User: The target is an ArsR family transcriptional regulator from Pseudonocardiaceae.

Target sequence: MDSGGHKRCVPLGQGMDPAEARRIAEIFKALSSPVRLELLRLLQLAPSGESCVCDLVDSVGLSQGTVSHHLRVLAEAGLVRGERRGTWGWYVAIPERLEEVGRLLGQPIGSM

Starting nanobody sequence: QVQLQESGGGLVQAGGSLRLSCAASGSTVRFDTMDWDRQAPGKQRELVATIDLDLGPDYADSVKGRFTISRDNAKNTVYLQMNSLKPEDTAVYYCNAQFFDDDDKEYDYWGQGTQVTVSS

Modelled complex:
């Protein structure tokens, strides 16, 4: 009796490298906060491409400590970069990371 | 259960030095921010020094150049080196630490304080 079922097992190509998958997952975790999305957008829209913590605090209406926490989470995921200039921390968005995520989600997995 | 314990306070003559320590126990979390505040008799509590996990330290104007904050993340301990002490530095010094969990929930912890008395 021939079952006629699907007997072919086609080997799949390589999946994503586990270390890369963890890194990408960390980016999505960092983006899963309304506050962090707002901070990132504010940085992307800043006229000079960067903003100080004080201006970000004023814009989101949270404490400086809370804003600094969220910026640290974004920085650890590679989405922003910070530096101290005098008494203030200054931050800039790193658009290459967001572009990388957009390519991953908008393209076949093997093309990355 | 996180507890902060200050130590290193005492009586010192003007111009002298003290080093305060604040050790966290009851958790292995790494605090985002650790501060030293002080409260003199009859005055409001004020921030003296702060140290962030990623950014460098910052100080109240009244102590810049005389006080140095540092932290040892492996020991969950923050220090305040106080040099060139003045009678105006007499106060109870409090340790404060802030932690944010993976859900961005804020936890704020205070020590019970250590007395610093600077005689003229």
């Amino acid at each position: 009796m021939d079952s006629g079922g699907h007997k072919r097992c086609v080997p799949l190509g390589q999946g994503m490298d586990p270390a890369e998958a963890r890194r990408i997952a960390e980016i999505f975790k960092a983006l899963s906060s309304p506050v962090r999305l707002e901070l990132l957008r504010l940085l992307q829209l800043a006229p000079s491409g960067e903003s100080c913590v004080c201006d970000l605090v004023d814009s989101v209406g949270l404490s400086q400590g809370t804003v600094s926490h969220h910026l640290r989470v974004l920085a650890e995921a590679g989405l922003v970069r910070g530096e101290r200039r005098g008494t203030w921390g200054w931050y800039v968005a790193i658009p290459e990371r967001l572009e990388e995520v957009g390519r991953l989600l908008g393209q076949p997995i093997g093309s990355m | 259960q996180v507890q902060l314990q200050e130590s290193g306070g005492g009586l010192v003559q003007a111009g002298g030095s003290l080093r305060l320590s604040c050790a966290a126990s009851g958790s292995t979390v790494r605090f985002d921010t650790m501060d030293w505040d002080r409260q003199a008799p009859g005055k409001q509590r004020e921030l003296v020094a702060t140290i962030d996990l990623d950014l460098g330290p910052d100080y109240a104007d009244s102590v810049k150049g005389r006080f140095t904050i540092s932290r040892d993340n492996a020991k969950n301990t923050v220090y305040l080196q106080m040099n060139s002490l003045k009678p105006e530095d007499t106060a109870v010094y409090y340790c404060n630490a802030q932690f944010f969990d993976d859900d961005d929930k804020e936890y704020d912890y205070w020590g019970q304080g250590t007395q610093v008395t600077v005689s003229s």

Advisor: None of these binders has been made or tested; their structures and binding effects are computed predictions.

User: Numbering sequentially along each chain, the first step puts methionine in place of the binder's Leu55 in CDR2, with tryptophan for Gln98 and asparagine for Phe100 in CDR3. Leu55 grazes the target's Arg84 and Tyr91, Gln98 grazes Gly65, and Phe100 rests on Thr66 and His69. Does the variant gain or lose affinity?

Advisor: It is predicted to lose affinity, and has no reliable placement on the target. Losing the aromatic ring may matter, but the three mutations cannot be separated. The starting design remains the baseline.

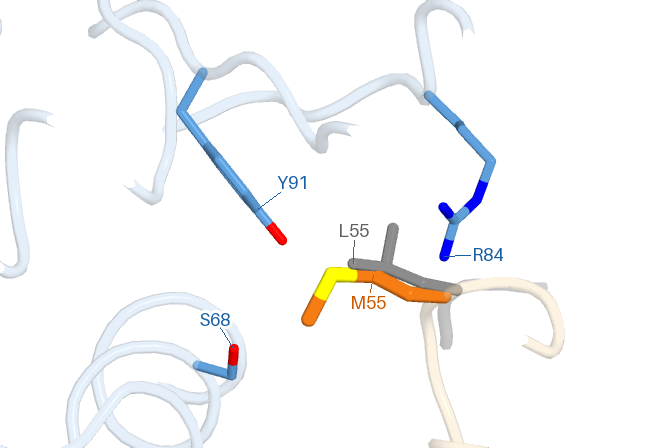
Methionine replacing Leu55, overlaid on the earlier pose near Ser68, Arg84 and Tyr91, with the old side chain gray, the new orange and target residues blue. Here and below, any dashes link polar atoms that lie close in one sampled model; the discussion ignores those that don't recur across predictions.

User: Are arginine in place of Asp54, valine for Phe100 and methionine for Asp104 deleterious? Asp54 lies against the target's Arg72, near the like-charged Glu76. Asp104 forms a salt bridge with Arg36, hydrogen-bonds to His69 and touches His70.

Advisor: Yes, they are predicted to be deleterious, and the binding mode becomes uncertain. Methionine cannot make that salt bridge, which is one possible cause.

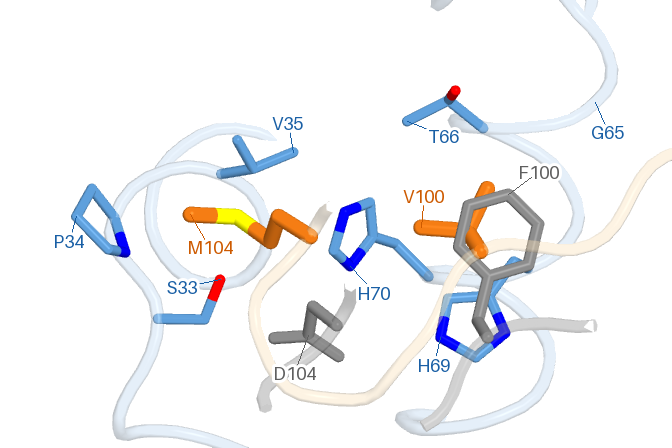
Methionine at 104 and valine at 100, with target residues including Thr66, His69 and His70.

User: Tell me if tyrosine in place of Asp54, isoleucine for Pro57 and aspartate for Phe100 compromise binding. Pro57 only brushes the target's Arg84.

Advisor: Yes, predicted binding is compromised, with no dependable pose. A small, charged aspartate may be a poor substitute for a packing ring, though its partners could also be responsible.

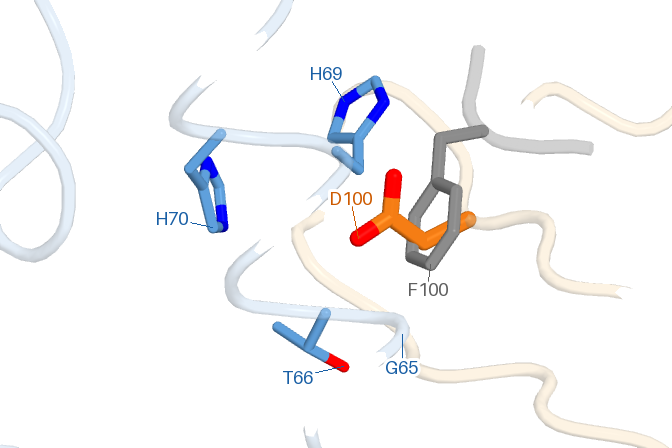
Aspartate replacing Phe100, with the target's Gly65, Thr66, His69 and His70.

User: Would ordering phenylalanine in place of Leu55, tyrosine for Phe100 and alanine for Asp104 give me a better binder?

Advisor: No, a worse one by prediction, with an unresolved position on the target. Alanine gives up Asp104's salt bridge and hydrogen bond, but no mutation is isolated here.

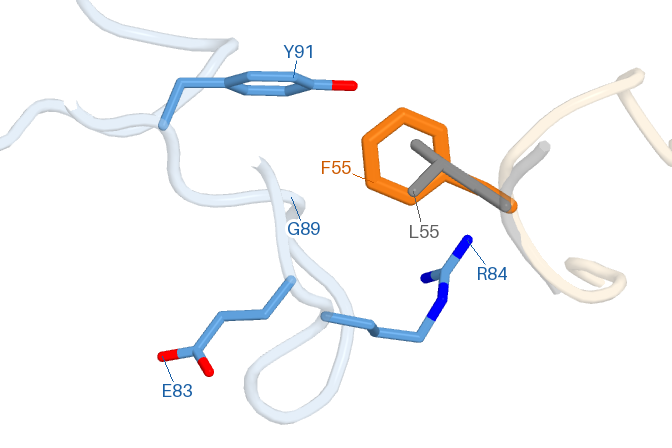
Phenylalanine replacing Leu55, overlaid on the earlier pose near the target's Glu83, Arg84, Gly89 and Tyr91.

User: Is tryptophan in place of Asp54 favourable, together with arginine for Gln98 and tyrosine for Asp102? Asp102, in CDR3, pairs with the target's Lys29.

Advisor: No, the combination is predicted to be unfavourable. It adds bulk and removes a charge pair, but without a trustworthy structure the cause is unclear.

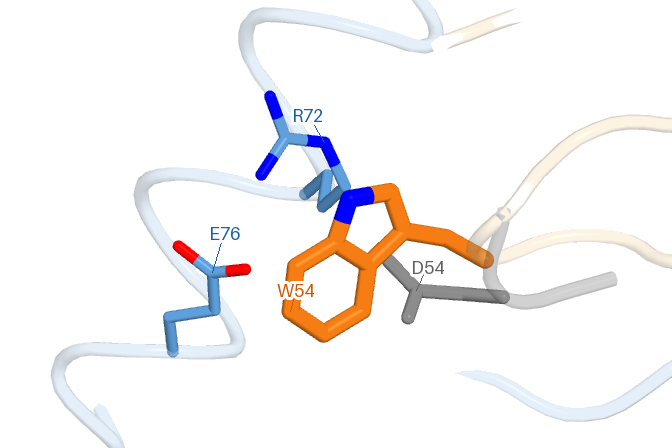
Tryptophan replacing Asp54, overlaid on the earlier pose near the target's Arg72 and Glu76.

User: Take glutamate in place of Asp104 alone, the residue contacting the target's Arg36, His69 and His70. Is affinity gained or lost?

Advisor: Predicted affinity falls, and the pose is uncertain. The charge is unchanged, so reach probably matters: one extra methylene may carry the carboxylate past the spot where it meets both Arg36 and His69.

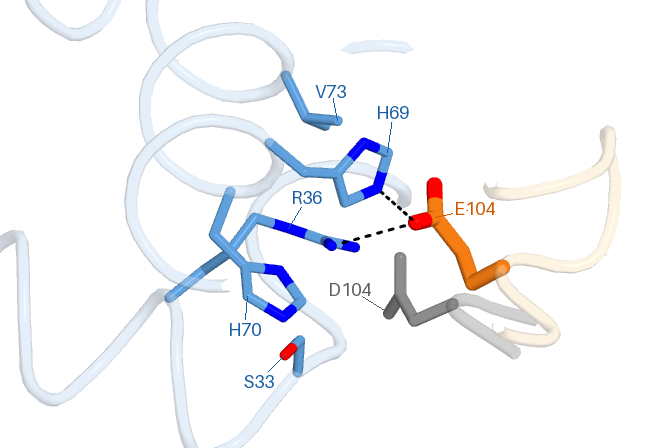
Glutamate replacing Asp104, with target residues including Arg36, His69 and His70.

User: Are glutamate in place of Asp32, methionine for Asp54 and phenylalanine for Leu55 deleterious? Asp32, in CDR1, hydrogen-bonds to the target's His69 and forms a salt bridge with Arg72.

Advisor: No, they are predicted to be highly advantageous, and this becomes the baseline. The binder shifts its pose. Glu32 keeps the Arg72 salt bridge and hydrogen-bonds to Ser68 and the His69 backbone. Met54 packs against the target's Ser68, Leu71, Arg72 and Tyr91, with backbone hydrogen bonds to Ser68 and Tyr91. Phe55 nestles among Val53, Gln64, Val67, Ser68, Leu71 and Tyr91, with a backbone hydrogen bond to Arg84. The binder's Arg30 also pairs with the target's Glu76, while approaching the like-charged Arg72.

CDR2 probably benefits from covering a largely nonpolar patch and shedding an acid near Glu76, though the credit belongs to the set.

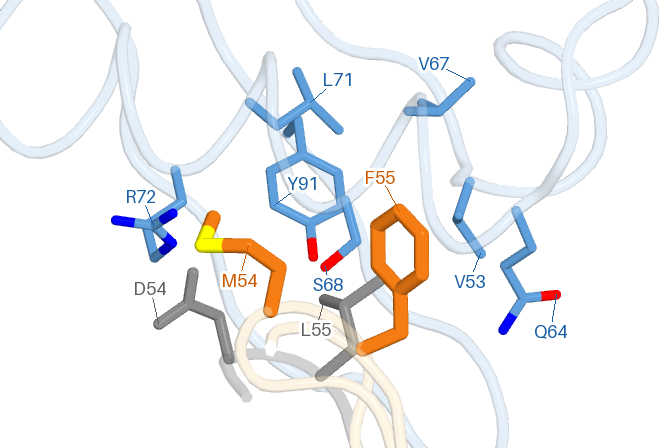
Phenylalanine at 55 and methionine at 54, with the old binder overlaid on the new pose, near target residues including Val53, Leu71 and Tyr91.

User: Tell me if serine in place of Gly56, which skims the target's Arg84, compromises binding.

Advisor: No, predicted binding is about the same, and the baseline keeps glycine. Serine only brushes the target's Gln64 and Thr87, while the binder's Phe55 loses its Arg84 and Tyr91 contacts. A small side chain seems tolerated here.

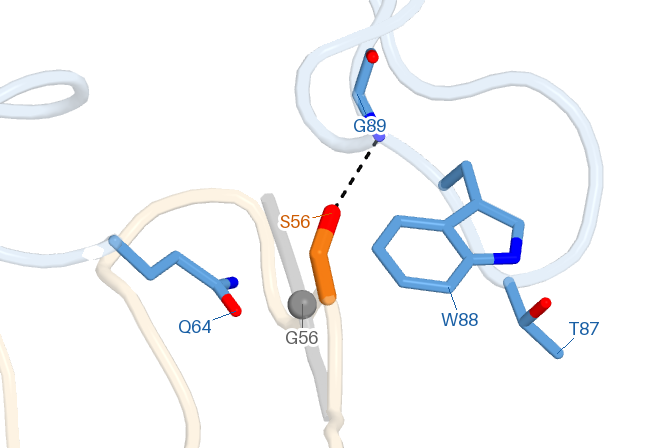
Serine replacing Gly56, with the old binder overlaid on the new pose, near the target's Gln64, Thr87, Trp88 and Gly89.

User: Would threonine in place of Asp52 give me a better binder? This CDR2 aspartate now hydrogen-bonds to the target's Gln64 and touches Ser68.

Advisor: Yes, a better binder is predicted, and it becomes the baseline. Threonine keeps the Ser68 contact but loses the hydrogen bond, so contacts alone don't explain the gain. A neutral side chain may be cheaper to bury.

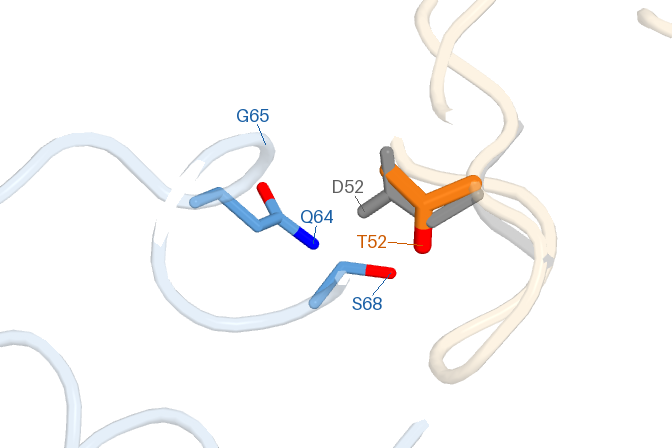
Threonine replacing Asp52, with the target's Gln64, Gly65 and Ser68.

User: Are tyrosine in place of Glu32, isoleucine for Thr52 and valine for Phe55 favourable? Glu32 pairs with the target's Arg72, Thr52 touches Ser68, and Phe55 covers the patch around Val53.

Advisor: No, they are predicted to be very unfavourable, leaving no credible pose. Removing a salt bridge and a well-packed ring together could account for that.

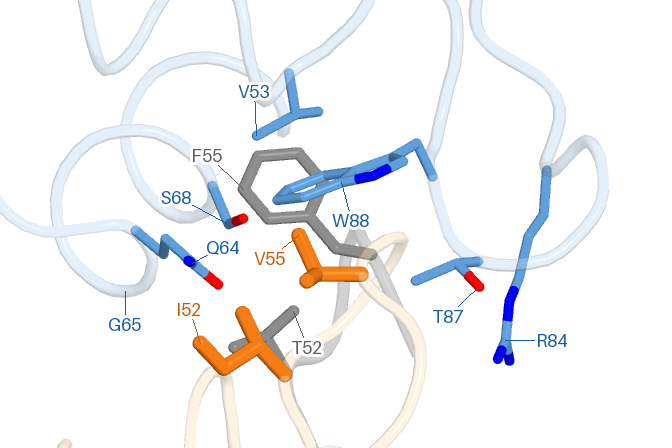
Valine at 55 and isoleucine at 52, with target residues including Val53, Gln64 and Ser68.

User: Does proline in place of Leu53, which leans on the target's Arg72 from CDR2, gain or lose affinity?

Advisor: It gains predicted affinity and is carried forward as the baseline. Proline itself hardly reaches the target's Ser68, but its neighbours rearrange. The binder's Thr52 meets Gln64, and Met54 leaves Ser68 and reaches Gly82. Glu32 picks up Gly65 and stops packing against Arg72, though their salt bridge stays. Proline's rigid backbone may hold the loop in a better-fitting shape.

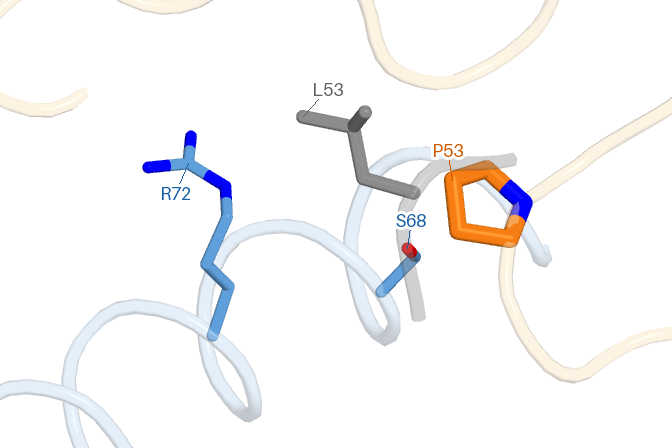
Proline replacing Leu53, with the target's Ser68 and Arg72.

User: Is tyrosine in place of Gln98, now resting against the target's Gly65, deleterious?

Advisor: Yes, severely so in the prediction, and the docking becomes unreliable. Glycine lets the binder approach the helix backbone closely, probably leaving little room for a ring.

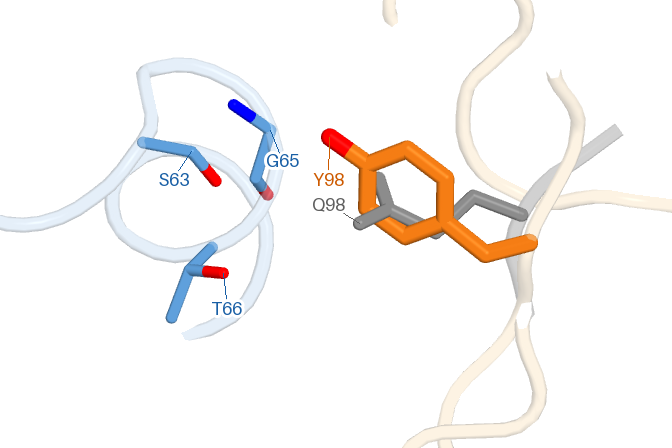
Tyrosine replacing Gln98, with the target's Ser63, Gly65 and Thr66.

User: Tell me if alanine in place of Thr52, which packs against the target's Gln64, compromises binding.

Advisor: Yes, predicted binding is weaker. Alanine only grazes Ser68. The binder's Met54 slips from the target's Gly82 and Glu83 back toward Ser68, Leu71 and Arg72, and Glu32 loses Gly65. Threonine's extra bulk may help seat the loop.

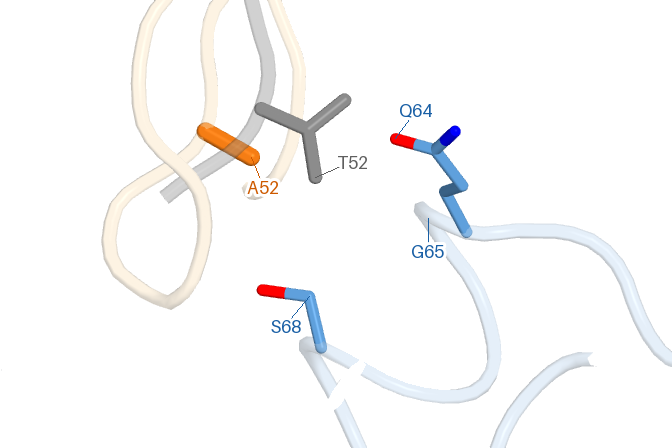
Alanine replacing Thr52, with the target's Gln64, Gly65 and Ser68.

User: Would I get a better binder with leucine in place of Pro53, aspartate for Met54 and leucine for Phe55? Pro53 skims the target's Ser68. Met54 now lies along Gly82, Glu83, Arg84, Gly89 and Tyr91, with a backbone hydrogen bond to Gly89, and Phe55 contacts Val53, Val57, Gln64 and Trp88.

Advisor: No, restoring these starting residues gives a worse predicted binder. Leu53 touches the target's Arg72 and Asp54 forms a salt bridge with it, while Leu55 keeps only Val53 and Trp88. The new charge pair apparently cannot repay the lost packing.

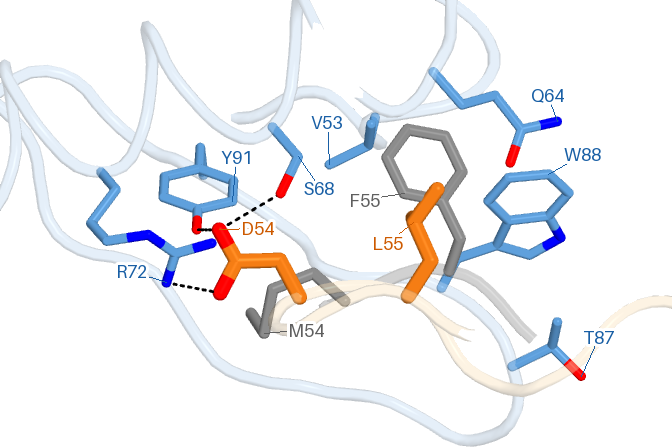
Leucine at 55 and aspartate at 54, with target residues including Val53, Arg72, Trp88 and Tyr91.

User: Is histidine in place of Glu32 favourable? The glutamate touches the target's Gly65 and His69, hydrogen-bonds to Ser68 and pairs with Arg72.

Advisor: No, it is predicted to be strongly unfavourable, with no settled pose. Histidine lacks the negative charge that suits Arg72, and its ring may fit poorly against the helix.

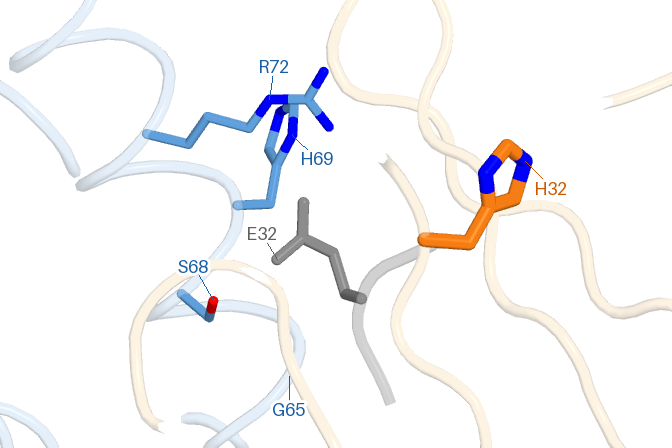
Histidine replacing Glu32, with the target's Gly65, Ser68, His69 and Arg72.

User: Does tyrosine in place of Phe100 gain or lose affinity? The present ring lies on the target's Gly65, Thr66 and His69.

Advisor: It loses predicted affinity. Tyrosine keeps that packing and adds hydrogen bonds to Thr66, including its backbone, but the binder's Gln98 loses Gly65. The contacts don't clearly explain the result; burying the hydroxyl may cost more than its bonds return.

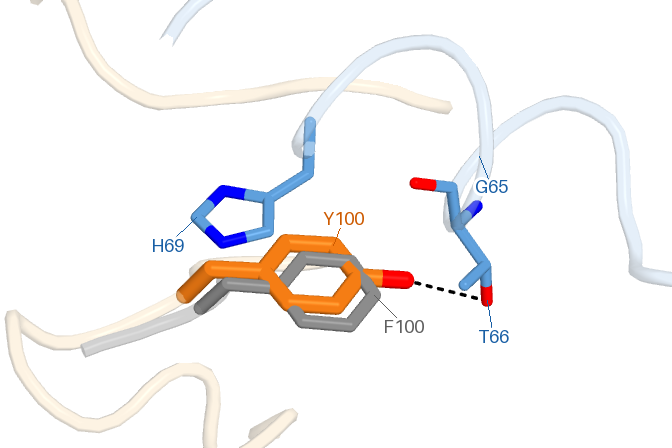
Tyrosine replacing Phe100, with the target's Gly65, Thr66 and His69.

User: Are tyrosine in place of Gly56, aspartate for Pro57 and proline for Asp102 deleterious? Gly56 now shares a backbone hydrogen bond with the target's Thr87, Pro57 has no lasting contact, and Asp102 just reaches Lys29.

Advisor: Yes, the predicted loss is large, and the placement is doubtful. Tyrosine may crowd the close approach to Thr87, or moving prolines may reshape both loops.

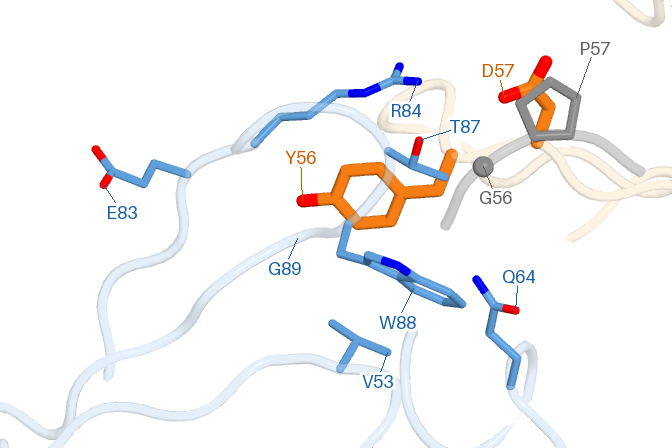
Tyrosine at 56 and aspartate at 57, with target residues including Arg84, Thr87 and Trp88.

User: Tell me if threonine in place of Phe55 compromises binding, given the ring's contacts with the target's Val53, Val57, Gln64 and Trp88.

Advisor: Yes, predicted binding is badly compromised. Threonine retains only Val53, and the binder's Thr52 and Met54 drift toward the target's Ser68. A small polar side chain probably cannot fill this hydrophobic site or anchor the loop.

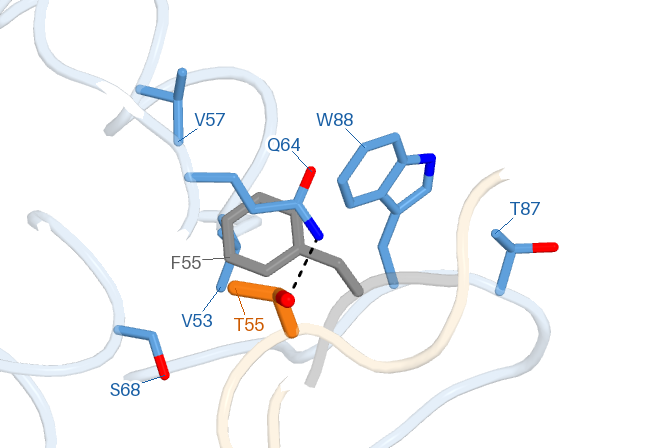
Threonine replacing Phe55, with target residues including Val53, Val57, Gln64 and Trp88.

User: Which design is best overall, and what does this target want?

Advisor: The best carries Glu32, Thr52, Pro53, Met54 and Phe55. It is predicted to bind far better than the start, with a moderately confident interface.

Final sequence: QVQLQESGGGLVQAGGSLRLSCAASGSTVRFETMDWDRQAPGKQRELVATITPMFGPDYADSVKGRFTISRDNAKNTVYLQMNSLKPEDTAVYYCNAQFFDDDDKEYDYWGQGTQVTVSS

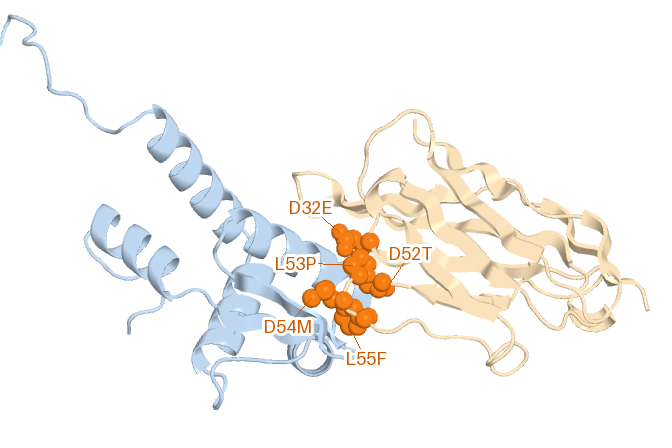
The whole final complex, with the target pale blue, the binder pale orange and the side chains that differ from the start as orange spheres.

The predictions favor a shaped, hydrophobic CDR2. Phenylalanine at binder position 55 covers the target's Val53, Val57 and Trp88, while methionine at 54 lies along the strands bearing Gly82 and Tyr91, although its contribution is never isolated. Threonine at 52 and proline at 53 appear to position them, and glycine at 56 allows backbone contact with the target's Thr87.

Elsewhere they favor matched charges: the binder's Glu32 with the target's Arg72, Arg30 with Glu76, and Asp104 with Arg36 and His69. The binder's Gln98 and Phe100 lie close against the target helix around Gly65.

They disfavor shrinking 52 or 55, removing the acid at 32, lengthening the one at 104, and putting tyrosine at 98 or 100. An added hydrogen bond or salt bridge does not ensure better predicted binding, especially when packing is lost.